# Reading a minibinder's interface with a Clostridium methyltransferase

The starting design is a helical minibinder of 73 residues. It lays its second and third helices, and the loop between them, against a SAM-dependent methyltransferase from Clostridium.

Target sequence: MSEKFNPDNLEKLNNPERLNLIDLRELLKILDLNDCPKIADVGAGTGLFSRAFLENIPNCTLYALDISDEFLNYMDINLQDYYGDRLKIGKMQETHIPLKDNSIDLIVMINLHHELLSPKELLKDAYRVLKEEGKIFIADWKEGMHKEALSKDSIISDMKEAAFSPIEEVLLSNELLCLIGER

Starting binder: DMIEGLKELIKALDEIKKKPKSEYEKLLKEVRKKFVDLRREFIENEDEEDAEEIQKLLKEVVEKKNEIYKTLQ

Predicted structure:
């Protein structure tokens, strides 16, 4: 384990002001999800965006997934009021999402792609999990906004190699590149 | 059996409360390890016949675990 658990870091990651990074209301209009969507928050971290989806899509089922036992435990606390029929918290492996083929309407990966050692393999697994016509939303730092930011072309290339098509950039953030891919 | 496993974790959490607080983190680690596996199994097999009962037990584990963590803060 490379990093020690620190409550101050978790509080910073769970800061509600981070919701301002993405215009979520506009995102939901663009996605035009069905009445009862199944959504997977891959790399959910503290569950900040997971909570936002639960609040804004009252009939969704949300799977909050992370590789870190510490984040899973934090989400158990942070999202306790949603725990039950609408929220599932679970551990994933770096390149494997513990969900059935063709089961999910939307996968979201927010501030995750630049951290992945094997992004193509995770995106291929996301493709497996999505229903036909399901969508992936990837949001990550624009070049110049973070020292580890990736180029737009690199992220789009990874998405194309995982068979997502079409891929559309959507203007939802001053700091984050936002892409929607379709299965 | 997932129901039996979850009931065993609930019993284990109740027993932890009877121990000195200095033992809580070690004992909780054991509970968390098993809970991670059972939770993943439920997500992978979500349409089981007993899903409502399993979900109720999962919620109880989370609540009792969170109660113990609050005493460590």
């Amino acid at each position: 384990m490379s990093e020690k658990f620190n409550p101050d870091n978790l509080e910073k990651l769970n800061n509600p002001e981070r919701l301002n990074l993405i215009d979520l209301r506009e995102l939901l209009k663009i996605l035009d999800l069905n009445d009862c969507p199944k959504i997977a928050d891959v790399g959910a971290g503290t569950g900040l965006f997971s909570r936002a989806f639960l609040e804004n899509i009252p009939n969704c089922t949300l799977y909050a997934l992370d590789i870190s036992d510490e984040f899973l435990n934090y989400m158990d606390i942070n999202l306790q009021d949603y725990y039950g029929d609408r929220l599932k918290i679970g551990k994933m492996q770096e390149t494997h999402i513990p969900l059935k083929d063709n089961s999910i309407d939307l996968i979201v990966m927010i501030n995750l792609h630049h951290e992945l050692l094997s992004p193509k393999e995770l995106l291929k697994d996301a493709y497996r999990v999505l229903k036909e016509e399901g969508k992936i939303f990837i949001a990550d730092w624009k070049e110049g906004m973070h020292k580890e930011a990736l180029s737009k072309d690199s992220i789009i290339s990874d998405m194309k190699e995982a068979a997502f098509s079409p891929i559309e950039e959507v203007l939802l953030s001053n700091e984050l590149l936002c892409l929607i891919g379709e299965r | 059996d997932m129901i039996e496993g979850l009931k065993e974790l609930i019993k284990a959490l109740d027993e932890i409360k009877k121990k000195p607080k200095s033992e809580y983190e070690k004992l909780l680690k054991e509970v968390r390890k098993k809970f991670v596996d059972l939770r993943r199994e439920f997500i992978e097999n979500e349409d089981e016949e007993d899903a409502e009962e399993i979900q109720k037990l999962l919620k109880e584990v989370v609540e009792k675990k969170n109660e113990i963590y609050k005493t460590l803060q």

On helix 2, the binder's Arg39 reaches the target's Asp76 and Ile89, while its Ile43 sits among target residues Tyr63, Lys88 and Leu99. Helix 3 runs past the target's Asn73, Asp76, Tyr83 and Gly84.

All structures and binding effects here come from computation, not from experiment. Each mutant is compared with the baseline, the best design up to that point.

## 1. K65Y

The binder's Lys65, on helix 3, hydrogen-bonds to the target's Asn73 and forms a salt bridge with Asp76. Is K65Y beneficial, detrimental or neutral?

Strongly detrimental, by prediction, and the mutant cannot be placed reliably on the target. Tyrosine has no positive charge to offer Asp76, which probably accounts for much of the loss.

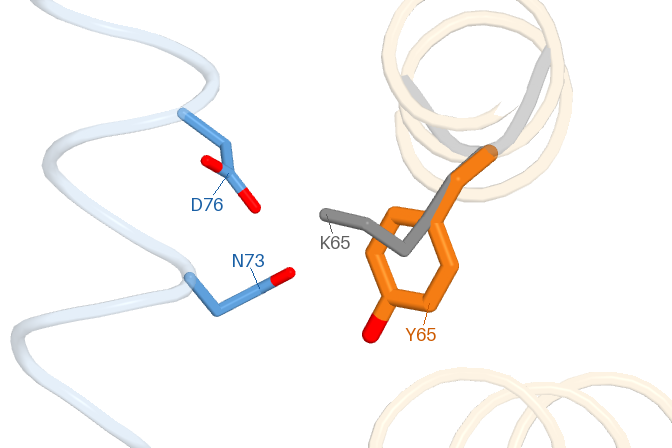
K65Y overlaid on the baseline's pose, with the old side chain in gray, the new one in orange, and target residues Asn73 and Asp76 in blue. Dashes in these pictures mark polar contacts in a single prediction; a bond that most other predictions lack is treated as absent in the text.

## 2. D47N

In the binder's loop, Asp47 makes a salt bridge with the target's Lys100. How would you classify the effect of D47N on affinity: enhancing, neutral or detrimental?

Detrimental, with a large predicted loss. Asn47 finds no lasting partner, and the binder's Phe42 leaves the target's Lys88. Asparagine is nearly the same shape as aspartate, so the missing charge is the likely cause.

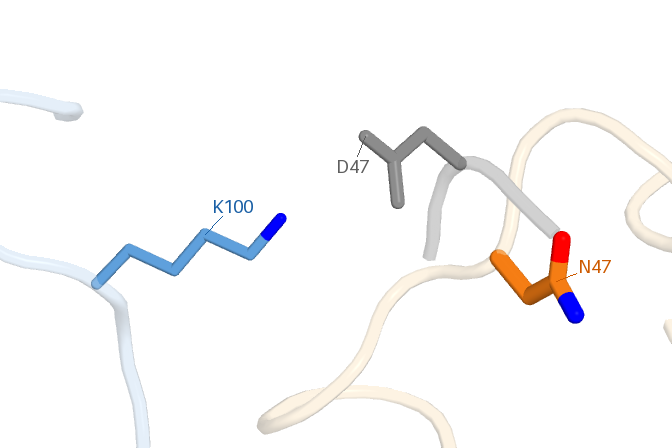
D47N beside the target's Lys100.

## 3. Q55T

The binder's Gln55, on helix 3, rests against the target's Gly84 and hydrogen-bonds to its backbone. Will the target be bound less tightly after Q55T?

No, it is predicted to be bound more tightly, and Q55T joins the baseline. Thr55 still rests on Gly84 but gives up the hydrogen bond. A shorter, less flexible side chain may suit this target loop, though the contacts alone do not explain the gain.

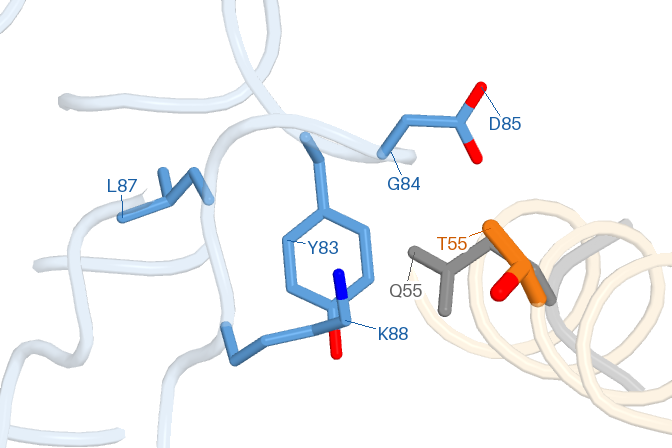
Q55T with target residues Tyr83, Gly84 and Asp85.

## 4. E44M

On helix 2, the binder's Glu44 lies against the target's Pro98. Which word fits E44M: beneficial, detrimental or neutral?

Detrimental, in the computed comparison. Met44 also lies against Pro98, so the contacts reveal no cause. Glutamate's charge may be useful near a target loop that carries His96 and Lys100.

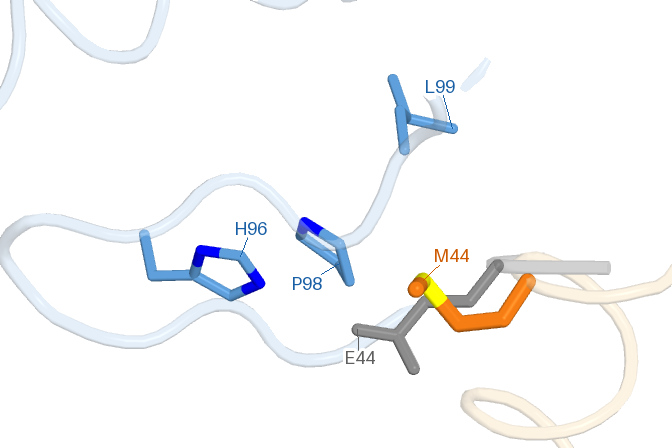
E44M near the target's His96, Pro98 and Leu99.

## 5. R40Y

In the baseline, the binder's Arg40 also leans on the target's Pro98 from helix 2. Does R40Y enhance affinity, reduce it or leave it alone?

It sharply reduces predicted affinity. Tyr40 stays on Pro98, and the binder's Val36 and Ile43 gain contacts with the target's Leu72 and Pro98, respectively. However, the binder's Arg39 loses its hydrogen bond to the backbone of the target's Ile89. The ring may shift the helix, costing more than the added packing repays.

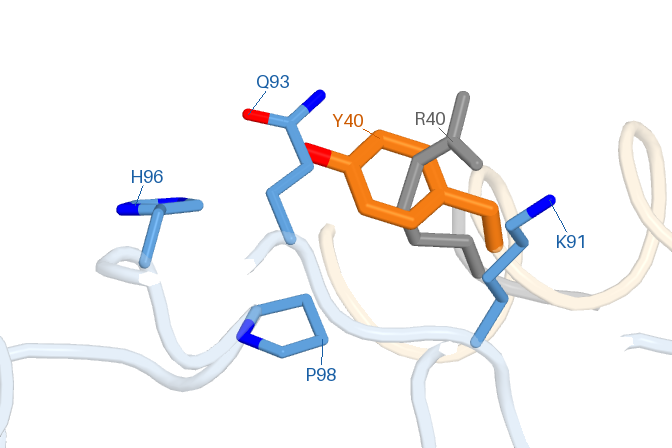
R40Y with target residues Lys91, His96 and Pro98.

## 6. E44H

E44H puts histidine where the binder's Glu44 meets the target's Pro98. Will the target be held less tightly?

Yes, much less tightly, according to the prediction. His44 keeps the Pro98 contact, just as methionine does. Both remove a negative charge, which suggests that touching the proline is only part of this position's job.

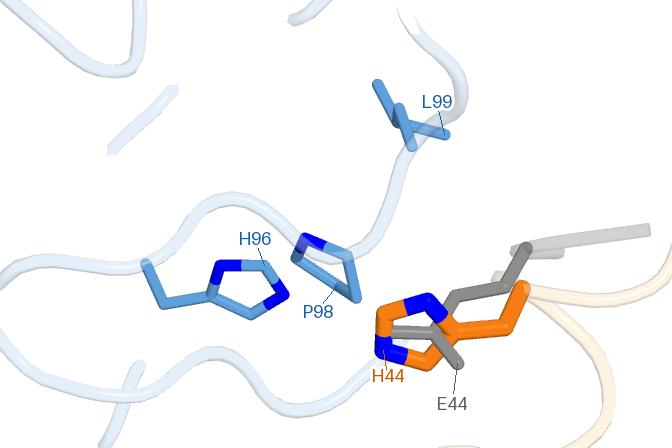
E44H beside the target's His96, Pro98 and Leu99.

## 7. R39L

From helix 2, the binder's Arg39 forms a salt bridge with the target's Asp76, presses against Ile89 and hydrogen-bonds to that residue's backbone. Is R39L beneficial, detrimental or neutral?

The predicted effect is severely detrimental, and no dependable bound arrangement emerges. Leucine could supply a nonpolar surface, but its side chain can make neither polar interaction, a likely reason for the drop.

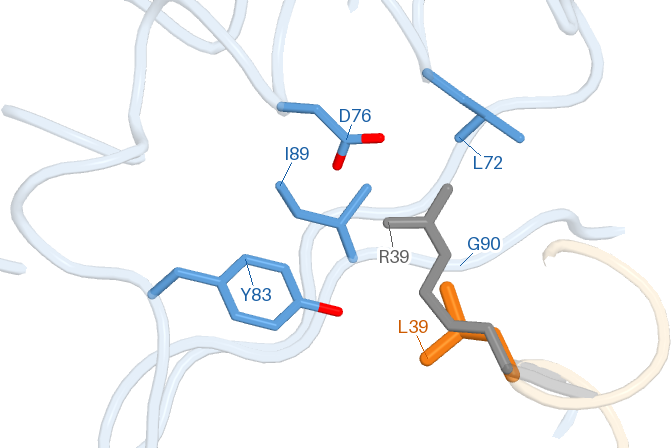
R39L overlaid on the baseline's pose, near target residues Asp76, Tyr83 and Ile89.

## 8. R39N

R39N places a small polar amide where the binder's Arg39 links the target's Asp76 and Ile89. Is its effect on affinity enhancing, neutral or detrimental?

Detrimental by a wide computed margin, with the binder's placement left uncertain. Polarity alone seems insufficient: asparagine is uncharged and probably too short to reach both partners.

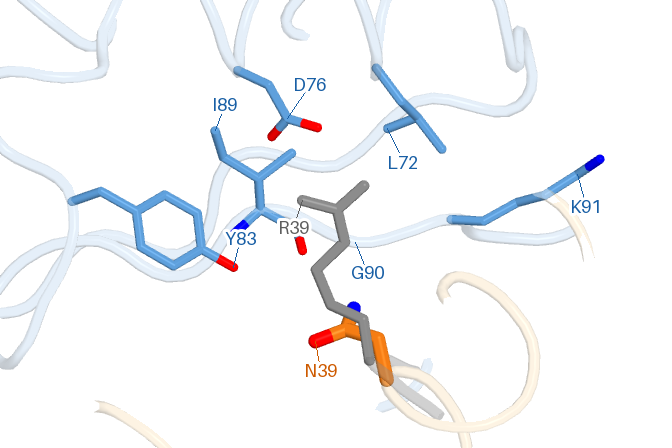
R39N on the baseline's pose, with the target's Asp76, Ile89 and Lys91.

## 9. V36L

The binder's Val36, on helix 2, touches Lys91 in a target strand. Will V36L loosen the hold on the target?

Yes, the modelled hold is weaker. Leu36 trades Lys91 for Asp69 and Leu72 on a target helix. Bringing a larger nonpolar group up to a charged aspartate, with no hydrogen bond to offer, may be the cost.

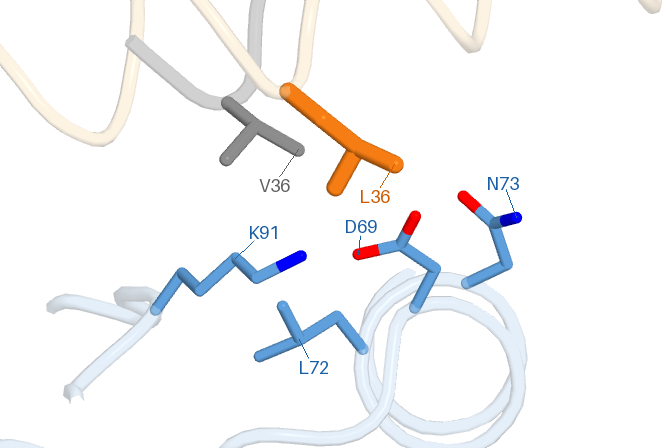
V36L among target residues Asp69, Leu72 and Lys91.

## 10. R39I

R39I replaces the binder's Arg39, partner to the target's Asp76 and Ile89, with a side chain that branches near the backbone. Would you call it beneficial, detrimental or neutral?

Highly detrimental in the prediction, which yields no trustworthy complex. Leucine, asparagine and isoleucine all lack arginine's combination of reach and positive charge, and that appears to be what this site needs.

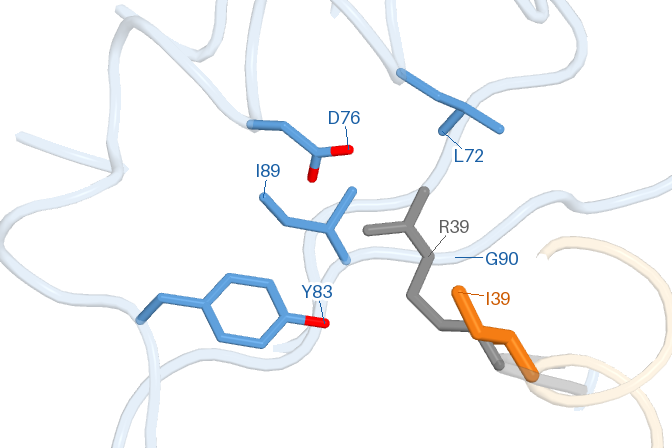
R39I laid onto the baseline's pose beside the target's Asp76, Tyr83 and Ile89.

## 11. L58V

On helix 3, the binder's Leu58 only grazes the target's Tyr83. Does L58V raise affinity, lower it or make no difference?

Computed affinity falls steeply. Val58 makes no consistent target contact. Over on helix 2, Arg40 moves from the target's Pro98 to Lys91, while the binder's Ile43 picks up Pro98. Leu58 may help position the two helices, a role less suited to valine, which is smaller and a poorer helix former.

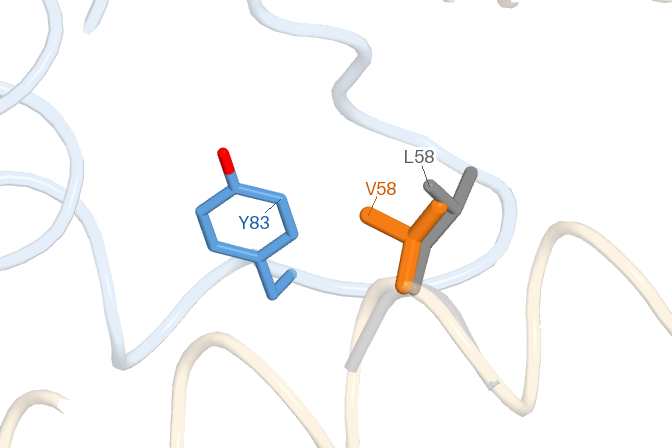
L58V next to the target's Tyr83.

## 12. E46Y

Glu46, in the binder's loop, hydrogen-bonds to the target's Tyr63. Will the target be bound less tightly after E46Y?

Yes, binding is expected to be far weaker, and the mutant has no well-defined position on the target. A bulky ring may crowd the loop, and the loss of negative charge near the target's Lys100 could add to the trouble.

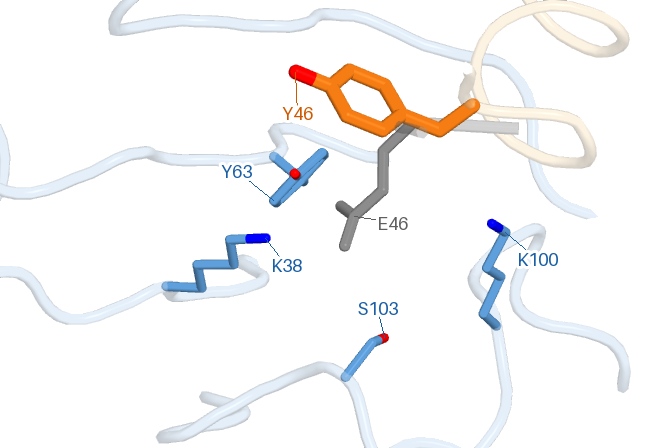
E46Y overlaid on the baseline's pose, with target residues Lys38, Tyr63 and Lys100.

## 13. F42L

The binder's Phe42, on helix 2, lies against the target's Lys88. Is F42L best described as beneficial, detrimental or neutral?

Detrimental, as modelled. Leu42 has no stable target contact, and the binder's Arg40 and Ile43 lose touch with the target's Pro98 and Tyr63, respectively. The binder gains packing from Val36 to the target's Leu72 and from Lys65 to Asp76, apparently too little to compensate. The larger ring may help seat this end of the helix.

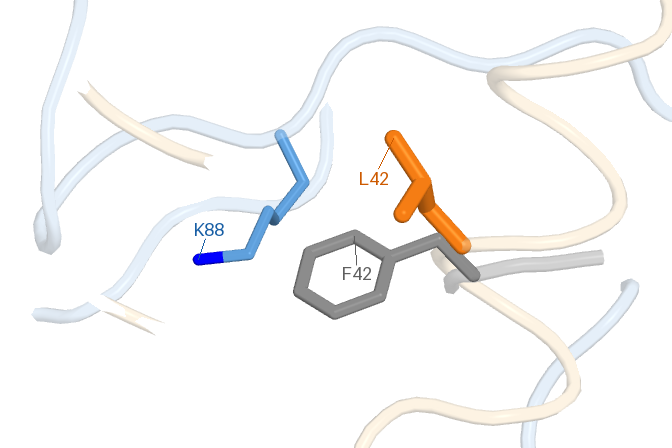
F42L beside the target's Lys88.

## 14. I43L

The binder's Ile43, on helix 2, nestles among the target's Tyr63, Lys88 and Leu99. Is the effect of I43L on affinity enhancing, neutral or detrimental?

Enhancing, by prediction, so I43L joins Q55T in the baseline. Leu43 keeps those partners and also reaches the target's Pro98. The two side chains are isomers, so the gain plausibly comes from a better-fitting shape or from leucine's greater preference for helices.

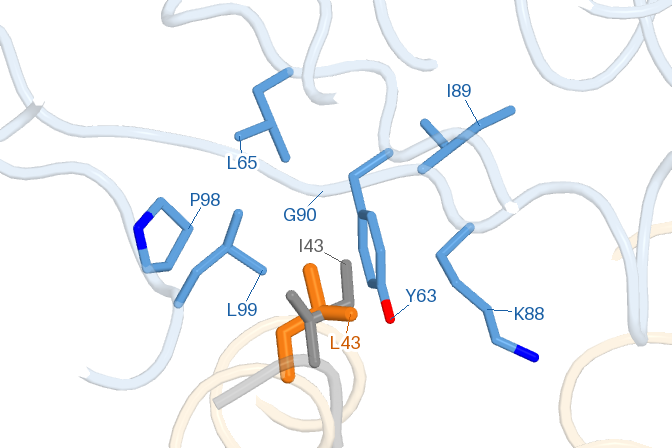
I43L among target residues Tyr63, Lys88, Pro98 and Leu99.

## 15. F35R

The binder's Phe35, on helix 2, lightly brushes the target's Asp76 and Tyr83. Will F35R weaken binding?

Yes, predicted binding is much weaker, and where the mutant sits is unclear. Although arginine could in principle pair with Asp76, the binder's Arg39 and Lys65 already do. Another positive charge may crowd them, or the lost ring may support the binder's own fold.

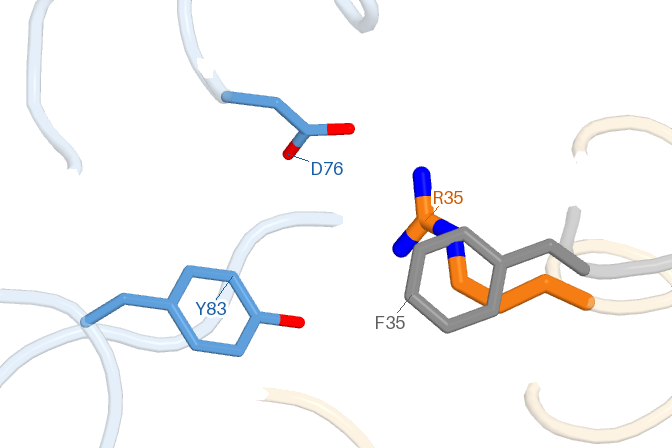
F35R on the baseline's pose, near the target's Asp76 and Tyr83.

## 16. E44Y

In the current baseline, the binder's Glu44 hydrogen-bonds to the target's His96 as well as touching Pro98. Is E44Y beneficial, detrimental or neutral?

The computed effect is strongly detrimental. Tyr44 retains both interactions, so the contacts do not account for it. As with methionine and histidine, loss of the negative charge is a reasonable suspect.

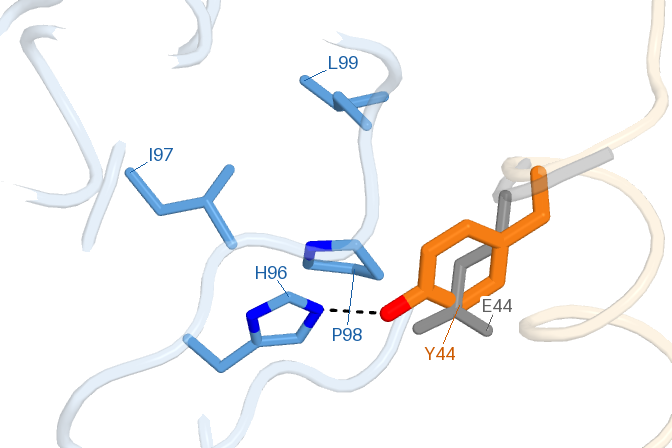
E44Y with target residues His96, Pro98 and Leu99.

## 17. V36N

V36N puts a polar amide where the binder's Val36 touches the target's Lys91. Does it enhance affinity, reduce it or leave it unchanged?

It enhances predicted affinity and enters the baseline. Asn36 keeps Lys91, adds the target's Leu72 and hydrogen-bonds to Asp69, while the binder's Lys59 settles against the target's Tyr83. Leucine also reaches Asp69, but asparagine can bond to it without leaving Lys91, which probably explains their opposite outcomes.

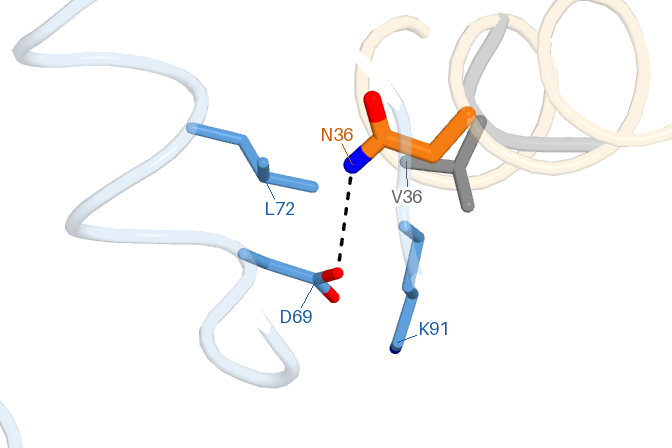
V36N among the target's Asp69, Leu72 and Lys91.

## The resulting design

The best design is Q55T+I43L+V36N. It is predicted to bind far better than the starting design, and its interface is modelled with confidence.

Final sequence: DMIEGLKELIKALDEIKKKPKSEYEKLLKEVRKKFNDLRREFLENEDEEDAEEITKLLKEVVEKKNEIYKTLQ

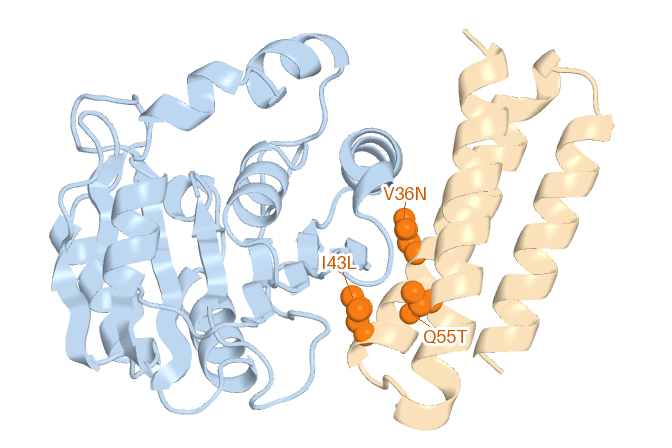
The whole Q55T+I43L+V36N complex, with the target in pale blue, the binder in pale orange and the substituted side chains as orange spheres.

## What this target wants from a binder

The predictions favor long, positively charged side chains around the target's Asp76. The binder's Arg39 and Lys65 both form salt bridges there while hydrogen-bonding to other parts of the target: Arg39 to Tyr83 and the Ile89 backbone, and Lys65 to Asn73. Binder residues Arg32, Lys59, Val62, Asn66 and Tyr69 extend this surface, though no mutant tests them.

Elsewhere on the binder, they favor a small hydrogen-bonding asparagine at 36 facing the target's Asp69, a nonpolar leucine at 43 against Tyr63 and Leu99, and a compact threonine at 55 beside Gly84. They also favor keeping Arg40, along with acidic side chains at 44, 46 and 47 near the target loop bearing His96 and Lys100.

The substitutions to avoid, on these predictions, are those that remove any of these charges, put a larger nonpolar group at 36, or disturb the binder's Phe35, Phe42 and Leu58. Those three hydrophobic residues, like Asp47, have no firm target contact in the final model, yet the substitution tried at each lowers predicted binding. A sparse set of contacts is therefore a poor reason to treat a position as free to change.